# Substitutions in a minibinder against a Stenotrophomonas BLUF domain-containing protein

The target is a BLUF domain-containing protein from an unclassified Stenotrophomonas.

Target sequence: MTVRAVCYISQAVAGLARARVRQIGRGSTDFNRGVNVTGVLLLDVARFLQYFEGPHDGVEAVLERILAAEDHSDVEVLANGSVPRRYFPQWSMRIIPTSASALQHAATTDWSASAADSVQRLAALSPLHRGERGA

Starting binder: NKKKKEEKELEELRKELKELLEENQKKFPEQFKKITKPPGLSVEDVEKNAKKYTKAQLRFYILIARIQYIILKADYN

This is the structural model for those sequences.
Amino acid sequence: MTVRAVCYISQAVAGLARARVRQIGRGSTDFNRGVNVTGVLLLDVARFLQYFEGPHDGVEAVLERILAAEDHSDVEVLANGSVPRRYFPQWSMRIIPTSASALQHAATTDWSASAADSVQRLAALSPLHRGERGA
Amino acid sequence: NKKKKEEKELEELRKELKELLEENQKKFPEQFKKITKPPGLSVEDVEKNAKKYTKAQLRFYILIARIQYIILKADYN
Repeated sequence: MTVRAVCYISQAVAGLARARVRQIGRGSTDFNRGVNVTGVLLLDVARFLQYFEGPHDGVEAVLERILAAEDHSDVEVLANGSVPRRYFPQWSMRIIPTSASALQHAATTDWSASAADSVQRLAALSPLHRGERGA
Repeated sequence: NKKKKEEKELEELRKELKELLEENQKKFPEQFKKITKPPGLSVEDVEKNAKKYTKAQLRFYILIARIQYIILKADYN
């Protein structure tokens, strides 16, 4: 059994209140639970960074919801592919406010200048095909 | 040569991943144990499997380890 995983970074709309973030969290937790998706949402004063994982159709549904949401813009996919198992199965969506430096560190480490290229390369390496295919 | 350069890059990524996970374990031992219970990503997983990981997998796991750090720090406080 394989698990699909996606990680993205985005810009939160200006002036997003803490109460709205909590409302988003409750709605997303309920939605993600219904489609068997688990993951983590990080946020700083200006950005969201979310990692989520689950069955292919559940992850697609969550991604569609994310892309349609008006609470953020400029969604950039950092990782999209298959993984052998869930890495954060405990939470339908764990929300963690964090500092700008911590969020940046998580997002832009070894591939900051070419993040999109690295994400596309990762997406092409499905766990179903990752037995010694390399190259 | 190309093979030697690629293997050196892979080894640097393996080292970075292991160091990130070891730091998470050292700084937050109780919390790290909780979030790395199978199927989570642990130091033991890397020690057993890192030679098998592709470059793309290593970069993805480094991302996961950095997210783990943020979770662990939030849970510690």

All structures and binding outcomes here are computed predictions, not measurements.

## Trial 1: P38E

Under P38E, the interface is predicted to become stronger. Pro38, in the binder's second helix, has no steady contact, whereas glutamate makes a backbone hydrogen bond with the target's Arg85. Binder residues Pro39, Gly40 and Asp45 lose contacts with that arginine, while Tyr61 gains packing on the target's Pro84. An acid beside a positive side chain plausibly outweighs those losses. P38E is carried forward.

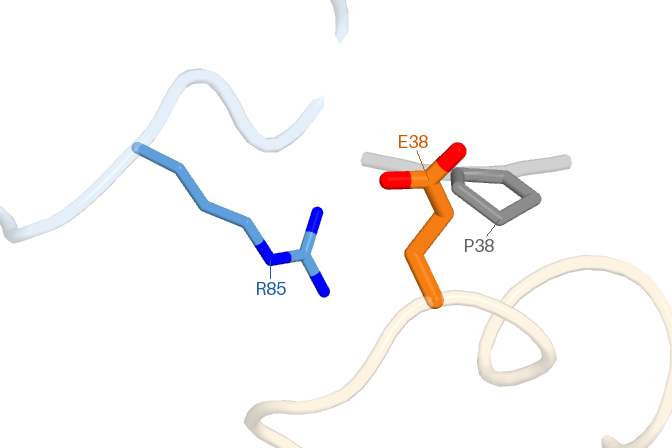
P38E beside Arg85, with the old side chain gray, the new one orange and target residues blue. The close-ups each come from a single predicted structure, whose polar contacts are dashed; a bond that most other predictions lack is treated as absent in the text.

## Trial 2: R66K

R66K, in the binder's fourth helix, favors predicted binding. Arg66 packs on the target's His105 and Ala106 and hydrogen-bonds to the backbone of His105 and Thr108. Lysine keeps the positive charge and all of these contacts except the Thr108 bond, so the contacts do not explain the gain. Lys66 joins the best design so far.

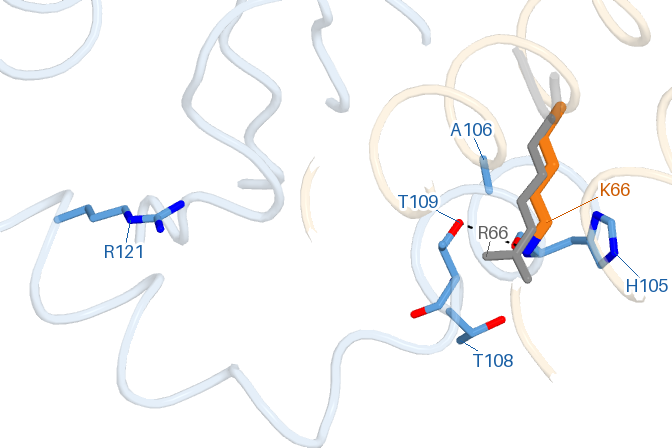
R66K with target residues His105, Ala106 and Thr108.

## Trial 3: D75F

Under D75F, modelled binding is worse. Asp75, late in the fourth helix, forms a salt bridge with the target's Arg94. Phenylalanine instead packs against Arg94 and the target's Trp91 and Ile96. The binder's Ile70 also gains the target's Thr98, while its Ile67 loses Val40. The added packing apparently cannot repay the lost charge pair, and Asp75 stays.

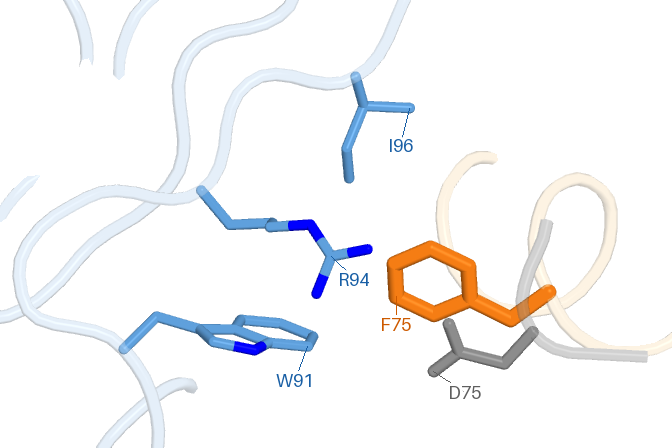
D75F with target residues Trp91, Arg94 and Ile96.

## Trial 4: L20N/F60I/D75N

L20N/F60I/D75N appears to impair predicted binding. The binder's Phe60, in the fourth helix, covers the target's Ala5, Tyr51, Ala79, Asn80, Gly81 and Val83; the shorter isoleucine reaches only Gly81 and Val83. Neutral Asn75 gives up the salt bridge to the target's Arg94. Position 20, in the first helix, only grazes the target's His105 either way. Lost packing and lost charge are both plausible causes, but cannot be separated. None of the substitutions is kept.

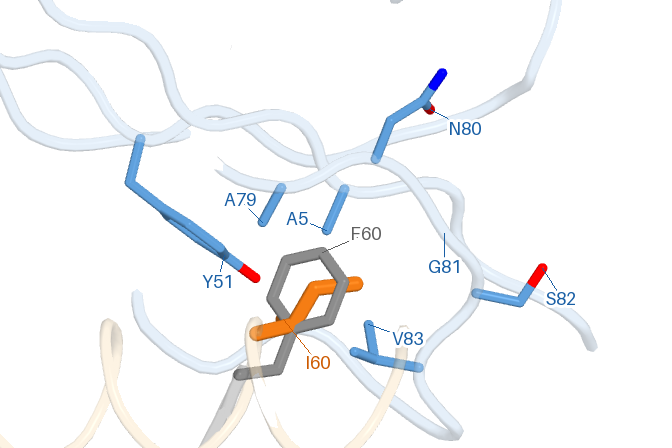
F60I with target residues including Ala5, Tyr51, Gly81 and Val83.

## Trial 5: E38Q

Under E38Q, the computed interface becomes much weaker. In the best design so far, Glu38 now lies against the target's Arg85 and forms a salt bridge with it. Glutamine has nearly the same shape but no charge, and makes no lasting contact. This suggests that the negative charge is what holds the side chain there. Glu38 is retained.

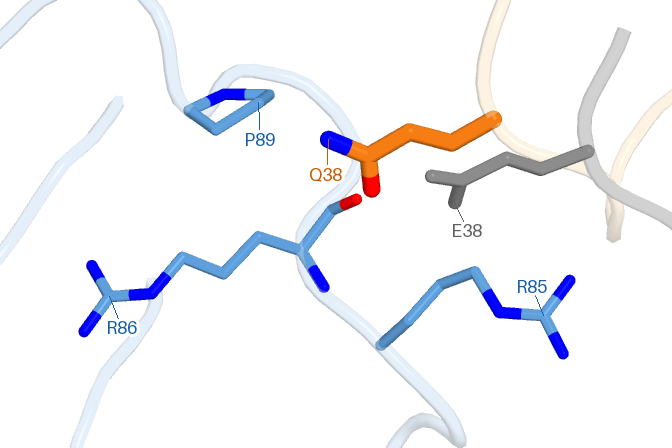
E38Q with target residues Arg85, Arg86 and Pro89.

## Trial 6: K66Y

K66Y disfavors binding in the prediction. Like lysine, tyrosine packs on the target's His105 and Ala106, but its hydrogen bond goes to the backbone of Ala102 instead of His105, and it also reaches Leu122. The binder shifts, and its Ile62 meets the target's Trp111. A rigid, uncharged ring may suit this stretch of backbone less well than a flexible, positive chain. Lys66 stays.

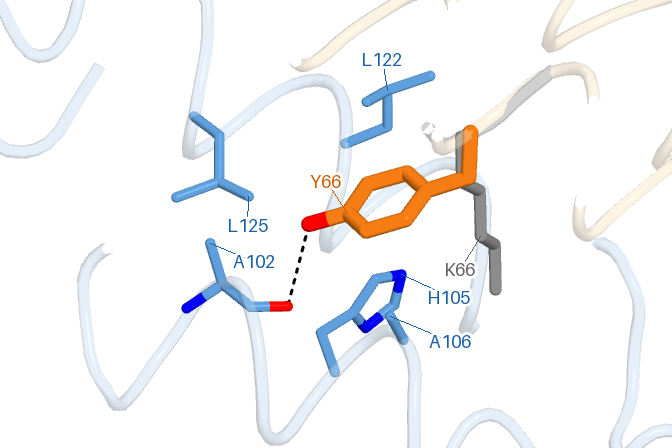
K66Y near the target's Ala102, His105, Ala106 and Leu122, with the old binder laid onto the new pose.

## Trial 7: P39A

Under P39A, predicted binding is essentially unaffected. Pro39, in a binder loop, only brushes the target's Arg85. Alanine makes a backbone hydrogen bond with Arg85 and packs on the target's Pro89. The binder's Asp45 regains its salt bridge to Arg85 and its Glu38 bonds to Gln90, while its Ile71 loses the target's Val40. The new contacts bring no clear benefit, and Pro39 is kept.

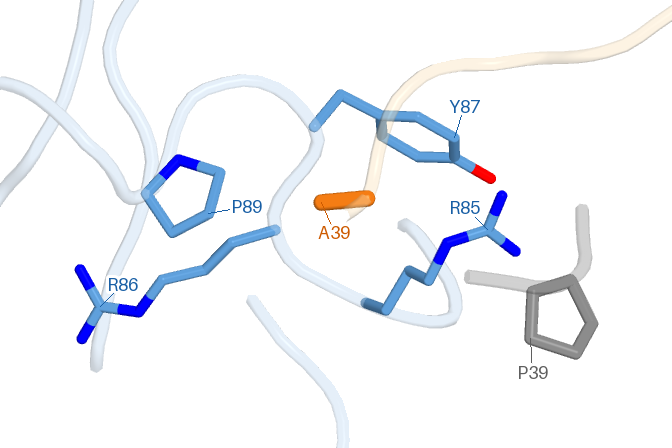
P39A near the target's Arg85 and Pro89, with the old binder laid onto the new pose.

## Trial 8: L20I/E38D/A74E

L20I/E38D/A74E is expected to impair binding. Aspartate keeps the charge at binder position 38 but loses contact with the target's Arg85, perhaps because it is too short. Ile20 loses a faint contact with the target's His105. In the fourth helix, Glu74 packs on the target's Ile96, which alanine only grazes, putting a charge against a hydrophobic side chain. The blame cannot be assigned to one substitution, and all are dropped.

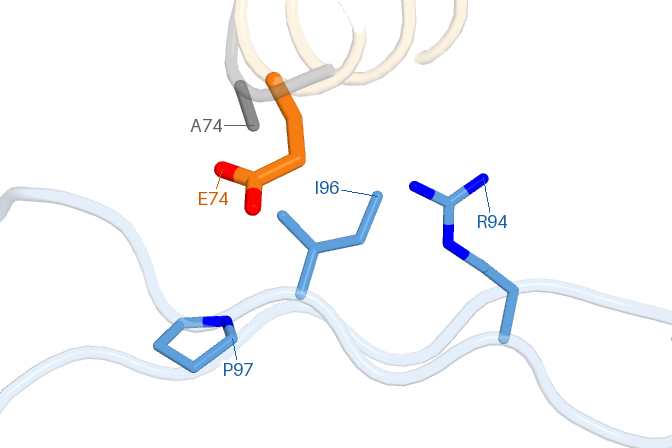
A74E near the target's Arg94 and Ile96, with the old binder laid onto the new pose.

## Trial 9: F60Y

Under F60Y, the modelled interface becomes neither stronger nor weaker. Tyrosine covers much the same patch as phenylalanine and adds hydrogen bonds to the backbone of the target's Ala5, Asn80 and Gly81. A hydroxyl must shed water to make such bonds, which may cancel their benefit. Phe60 stays.

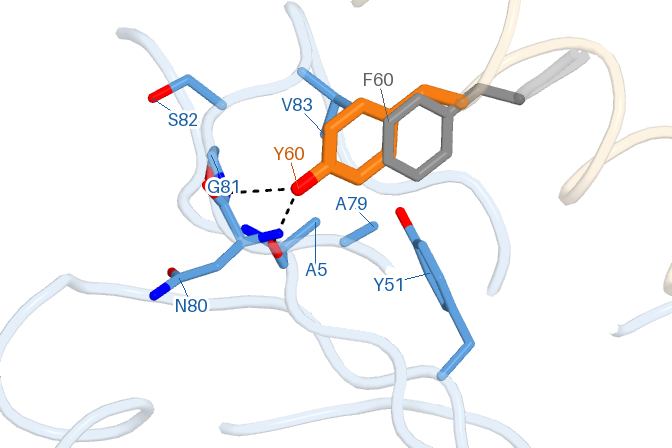
F60Y with target residues including Ala5, Tyr51, Asn80 and Gly81.

## Trial 10: F60W

F60W has a neutral influence on predicted binding. Tryptophan retains the contacts of phenylalanine and extends to the target's Val6. The patch seems to have room for a larger ring without rewarding it. The best design so far is unchanged.

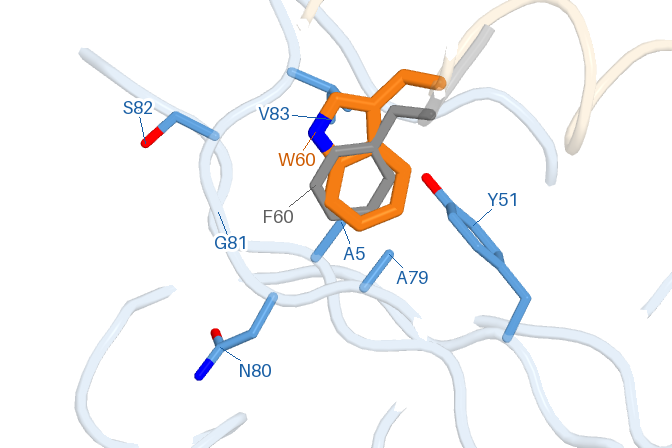
F60W with target residues including Ala5, Tyr51, Ala79 and Val83.

## Trial 11: L41K/I67V/D75E

Under L41K/I67V/D75E, computed binding is far worse. In the fourth helix, Ile67 packs on the target's Val40, Tyr51 and Phe88; the smaller valine keeps Phe88 and meets Leu42 but loses the others. Glu75, though still acidic, loses the salt bridge to the target's Arg94. Lys41, in the binder loop, packs on the target's Tyr87 as leucine does, but adds a charge. Any of these could contribute, and none is kept.

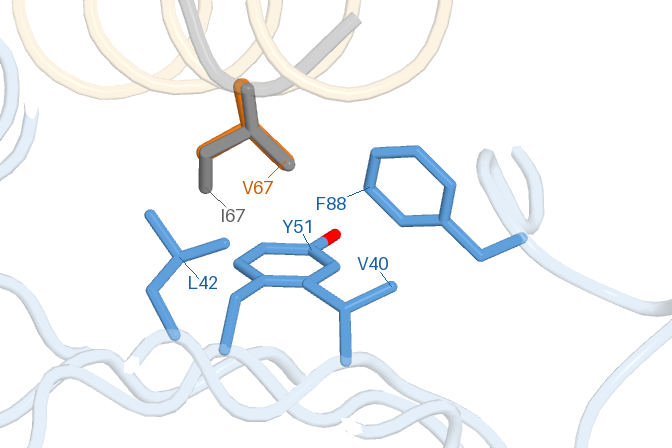
I67V with target residues Val40, Leu42, Tyr51 and Phe88.

## Trial 12: K66S

K66S appears to impair predicted binding severely. Serine still touches the target's Ala106 but loses both the packing and the backbone hydrogen bond at His105. The binder shifts, bringing its Tyr69 onto the target's Leu122. Serine is probably too short to reach the backbone groups that lysine and arginine engage. Lys66 stays.

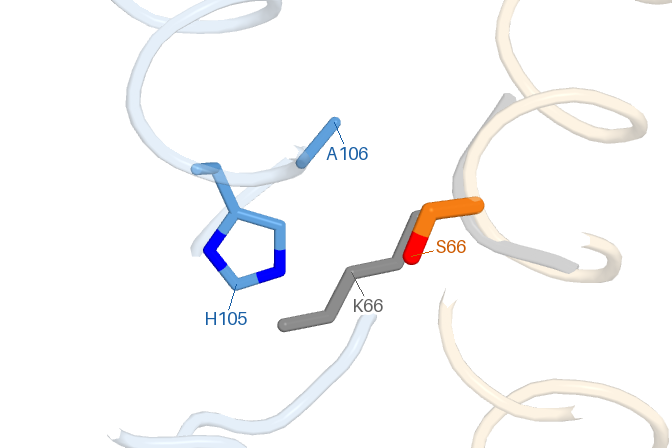
K66S near the target's His105 and Ala106, with the old binder laid onto the new pose.

## Trial 13: E12D

Under E12D, the predicted interface stays about as strong. Neither acid at this position in the binder's first helix makes a steady contact with the target, so shortening the side chain presumably has little to disturb. Glu12 is retained.

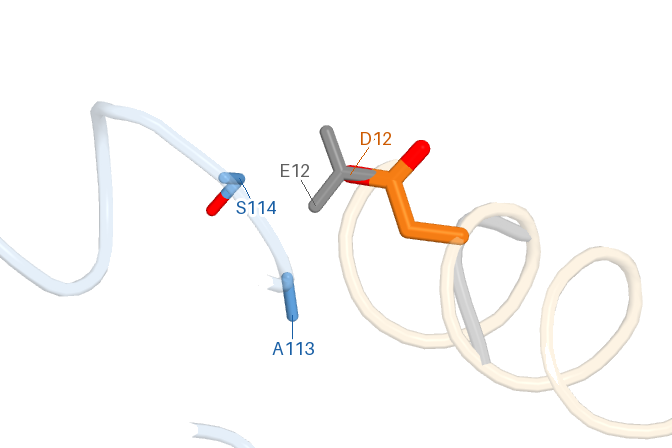
E12D near the target's Ala113 and Ser114, with the old binder laid onto the new pose.

## Trial 14: P39A/F60M/K66R

P39A/F60M/K66R strongly favors modelled binding. The binder's Ala39 again bonds to the target's Arg85 and packs on Pro89. Met60 keeps the target's Ala5, Tyr51, Ala79 and Asn80 but releases Gly81 and Val83. Arg66 leaves the target's His105 and hydrogen-bonds to the backbone of Ala106 and Thr108.

Elsewhere, the binder's Asp45, Leu63 and Ile70 gain the target's Arg85, Leu78 and Ile96 respectively, while its Tyr61 loses Pro84. Flexible methionine may let the helix settle differently, but it is never tested alone. Since P39A alone is neutral and lysine earlier outranks arginine, the gain may depend on the combination. All three substitutions are carried forward.

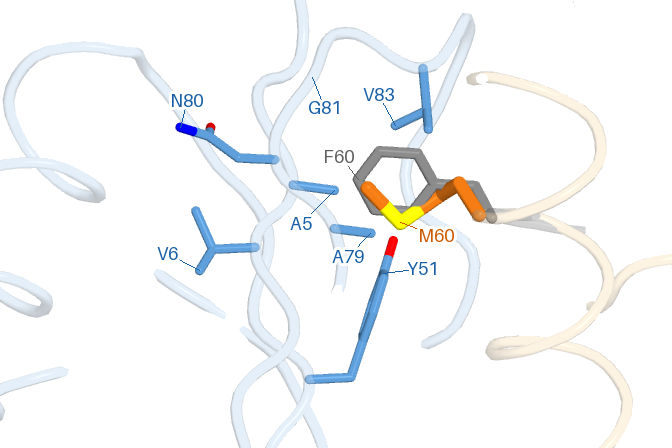
F60M with target residues including Ala5, Tyr51, Ala79 and Asn80.

## Trial 15: R66K

Under R66K, predicted binding is now worse. Lysine keeps a hydrogen bond to the target's Thr108 backbone, trades the Ala106 bond for one to His105, and adds packing on His105. These contacts do not readily explain the loss. The same substitution helps in trial 2, so the preference evidently depends on the rest of the binder, which now has Ala39 and Met60. Arg66 stays.

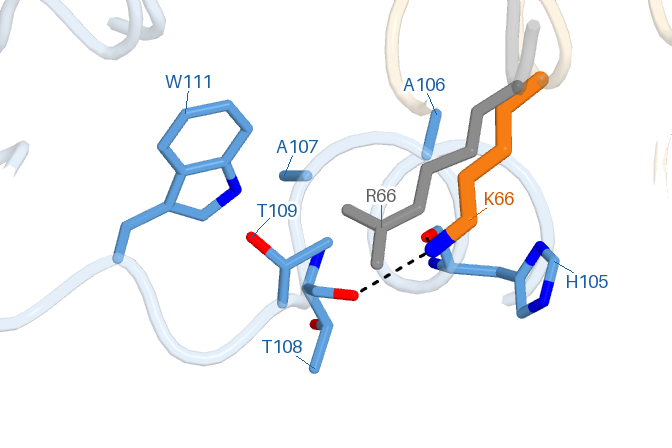
R66K with target residues including His105, Ala106 and Thr108.

## Trial 16: A74G

A74G is predicted to impair binding. The binder's Ala74 only grazes the target's Arg94 and Ile96, and glycine makes no steady contact. The binder's Ile70 also loses the target's Ile96, and its Ile71 loses Val40. Glycine tends to destabilize helices, so it may loosen the turn that carries these isoleucines. Ala74 is retained.

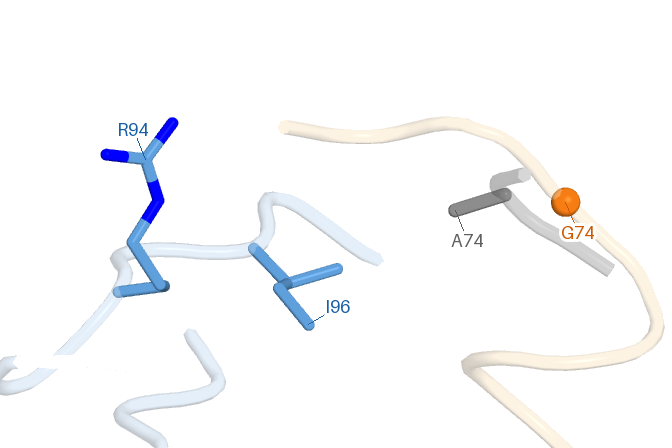
A74G with target residues Arg94 and Ile96.

## Trial 17: E16L/D45Y/R59L

Under E16L/D45Y/R59L, the computed interface becomes weaker. Leu16, in the first helix, gains packing on the target's Trp111. However, Tyr45, in the third helix, forfeits the salt bridge to the target's Arg85. In the fourth, Leu59 only brushes Trp111, where arginine packs on both it and Ala113. The binder's Ala39, Gly40 and Arg66 also lose contacts. The losses seem to outweigh the gains, though no single cause is isolated, and the set is dropped.

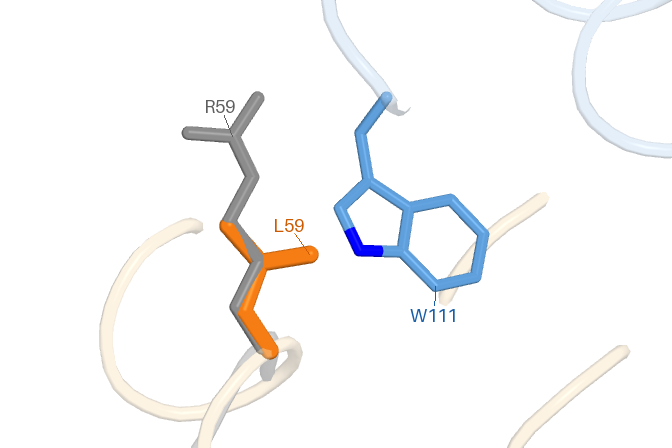
R59L near the target's Trp111, with the old binder laid onto the new pose.

## The final design

The best design overall comes from trial 14 and differs from the start by P38E/P39A/F60M, with position 66 back at arginine. It is predicted to bind far better than the starting binder, and its interface is modelled with confidence.

Final binder: NKKKKEEKELEELRKELKELLEENQKKFPEQFKKITKEAGLSVEDVEKNAKKYTKAQLRMYILIARIQYIILKADYN

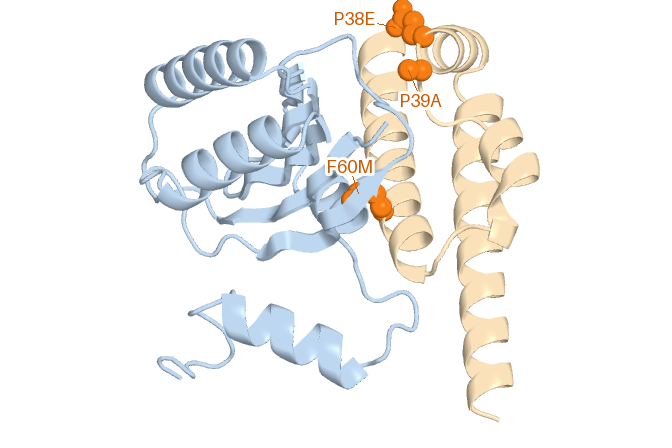
The final complex, with the target pale blue, the binder pale orange and the side chains that differ from the start as orange spheres.

## What this target wants from a binder

The predictions favor a helix with a hydrophobic face. The binder's Leu63, Ile64, Ile67, Ile70 and Ile71 together cover a target surface that includes Cys7, Val40, Leu42, Tyr51, Phe88, Trp91 and Ile96. Binder position 60 suits a long or aromatic side chain against the target's Ala5, Tyr51 and Ala79: methionine is in the best design, and the aromatic residues perform alike. Arg59 and Ile62 pack on the target's Trp111.

Around that face, the predictions favor specific charges. Binder position 38 prefers glutamate near the target's Arg85, although in the final design it bonds to Gln90 while Asp45 forms the salt bridge and Ala39 and Gly40 add backbone bonds. Position 75 prefers aspartate, paired with the target's Arg94. Position 66 needs a long, positive side chain that reaches the target backbone between His105 and Thr108, with the choice of arginine or lysine depending on the other substitutions.

The predictions argue against glutamine at binder position 38, serine or tyrosine at 66, glycine at 74 and phenylalanine at 75. Shorter branched residues at 60 and 67, and acids of a different length at 38 and 75, are also suspect, though they are tested only alongside other substitutions.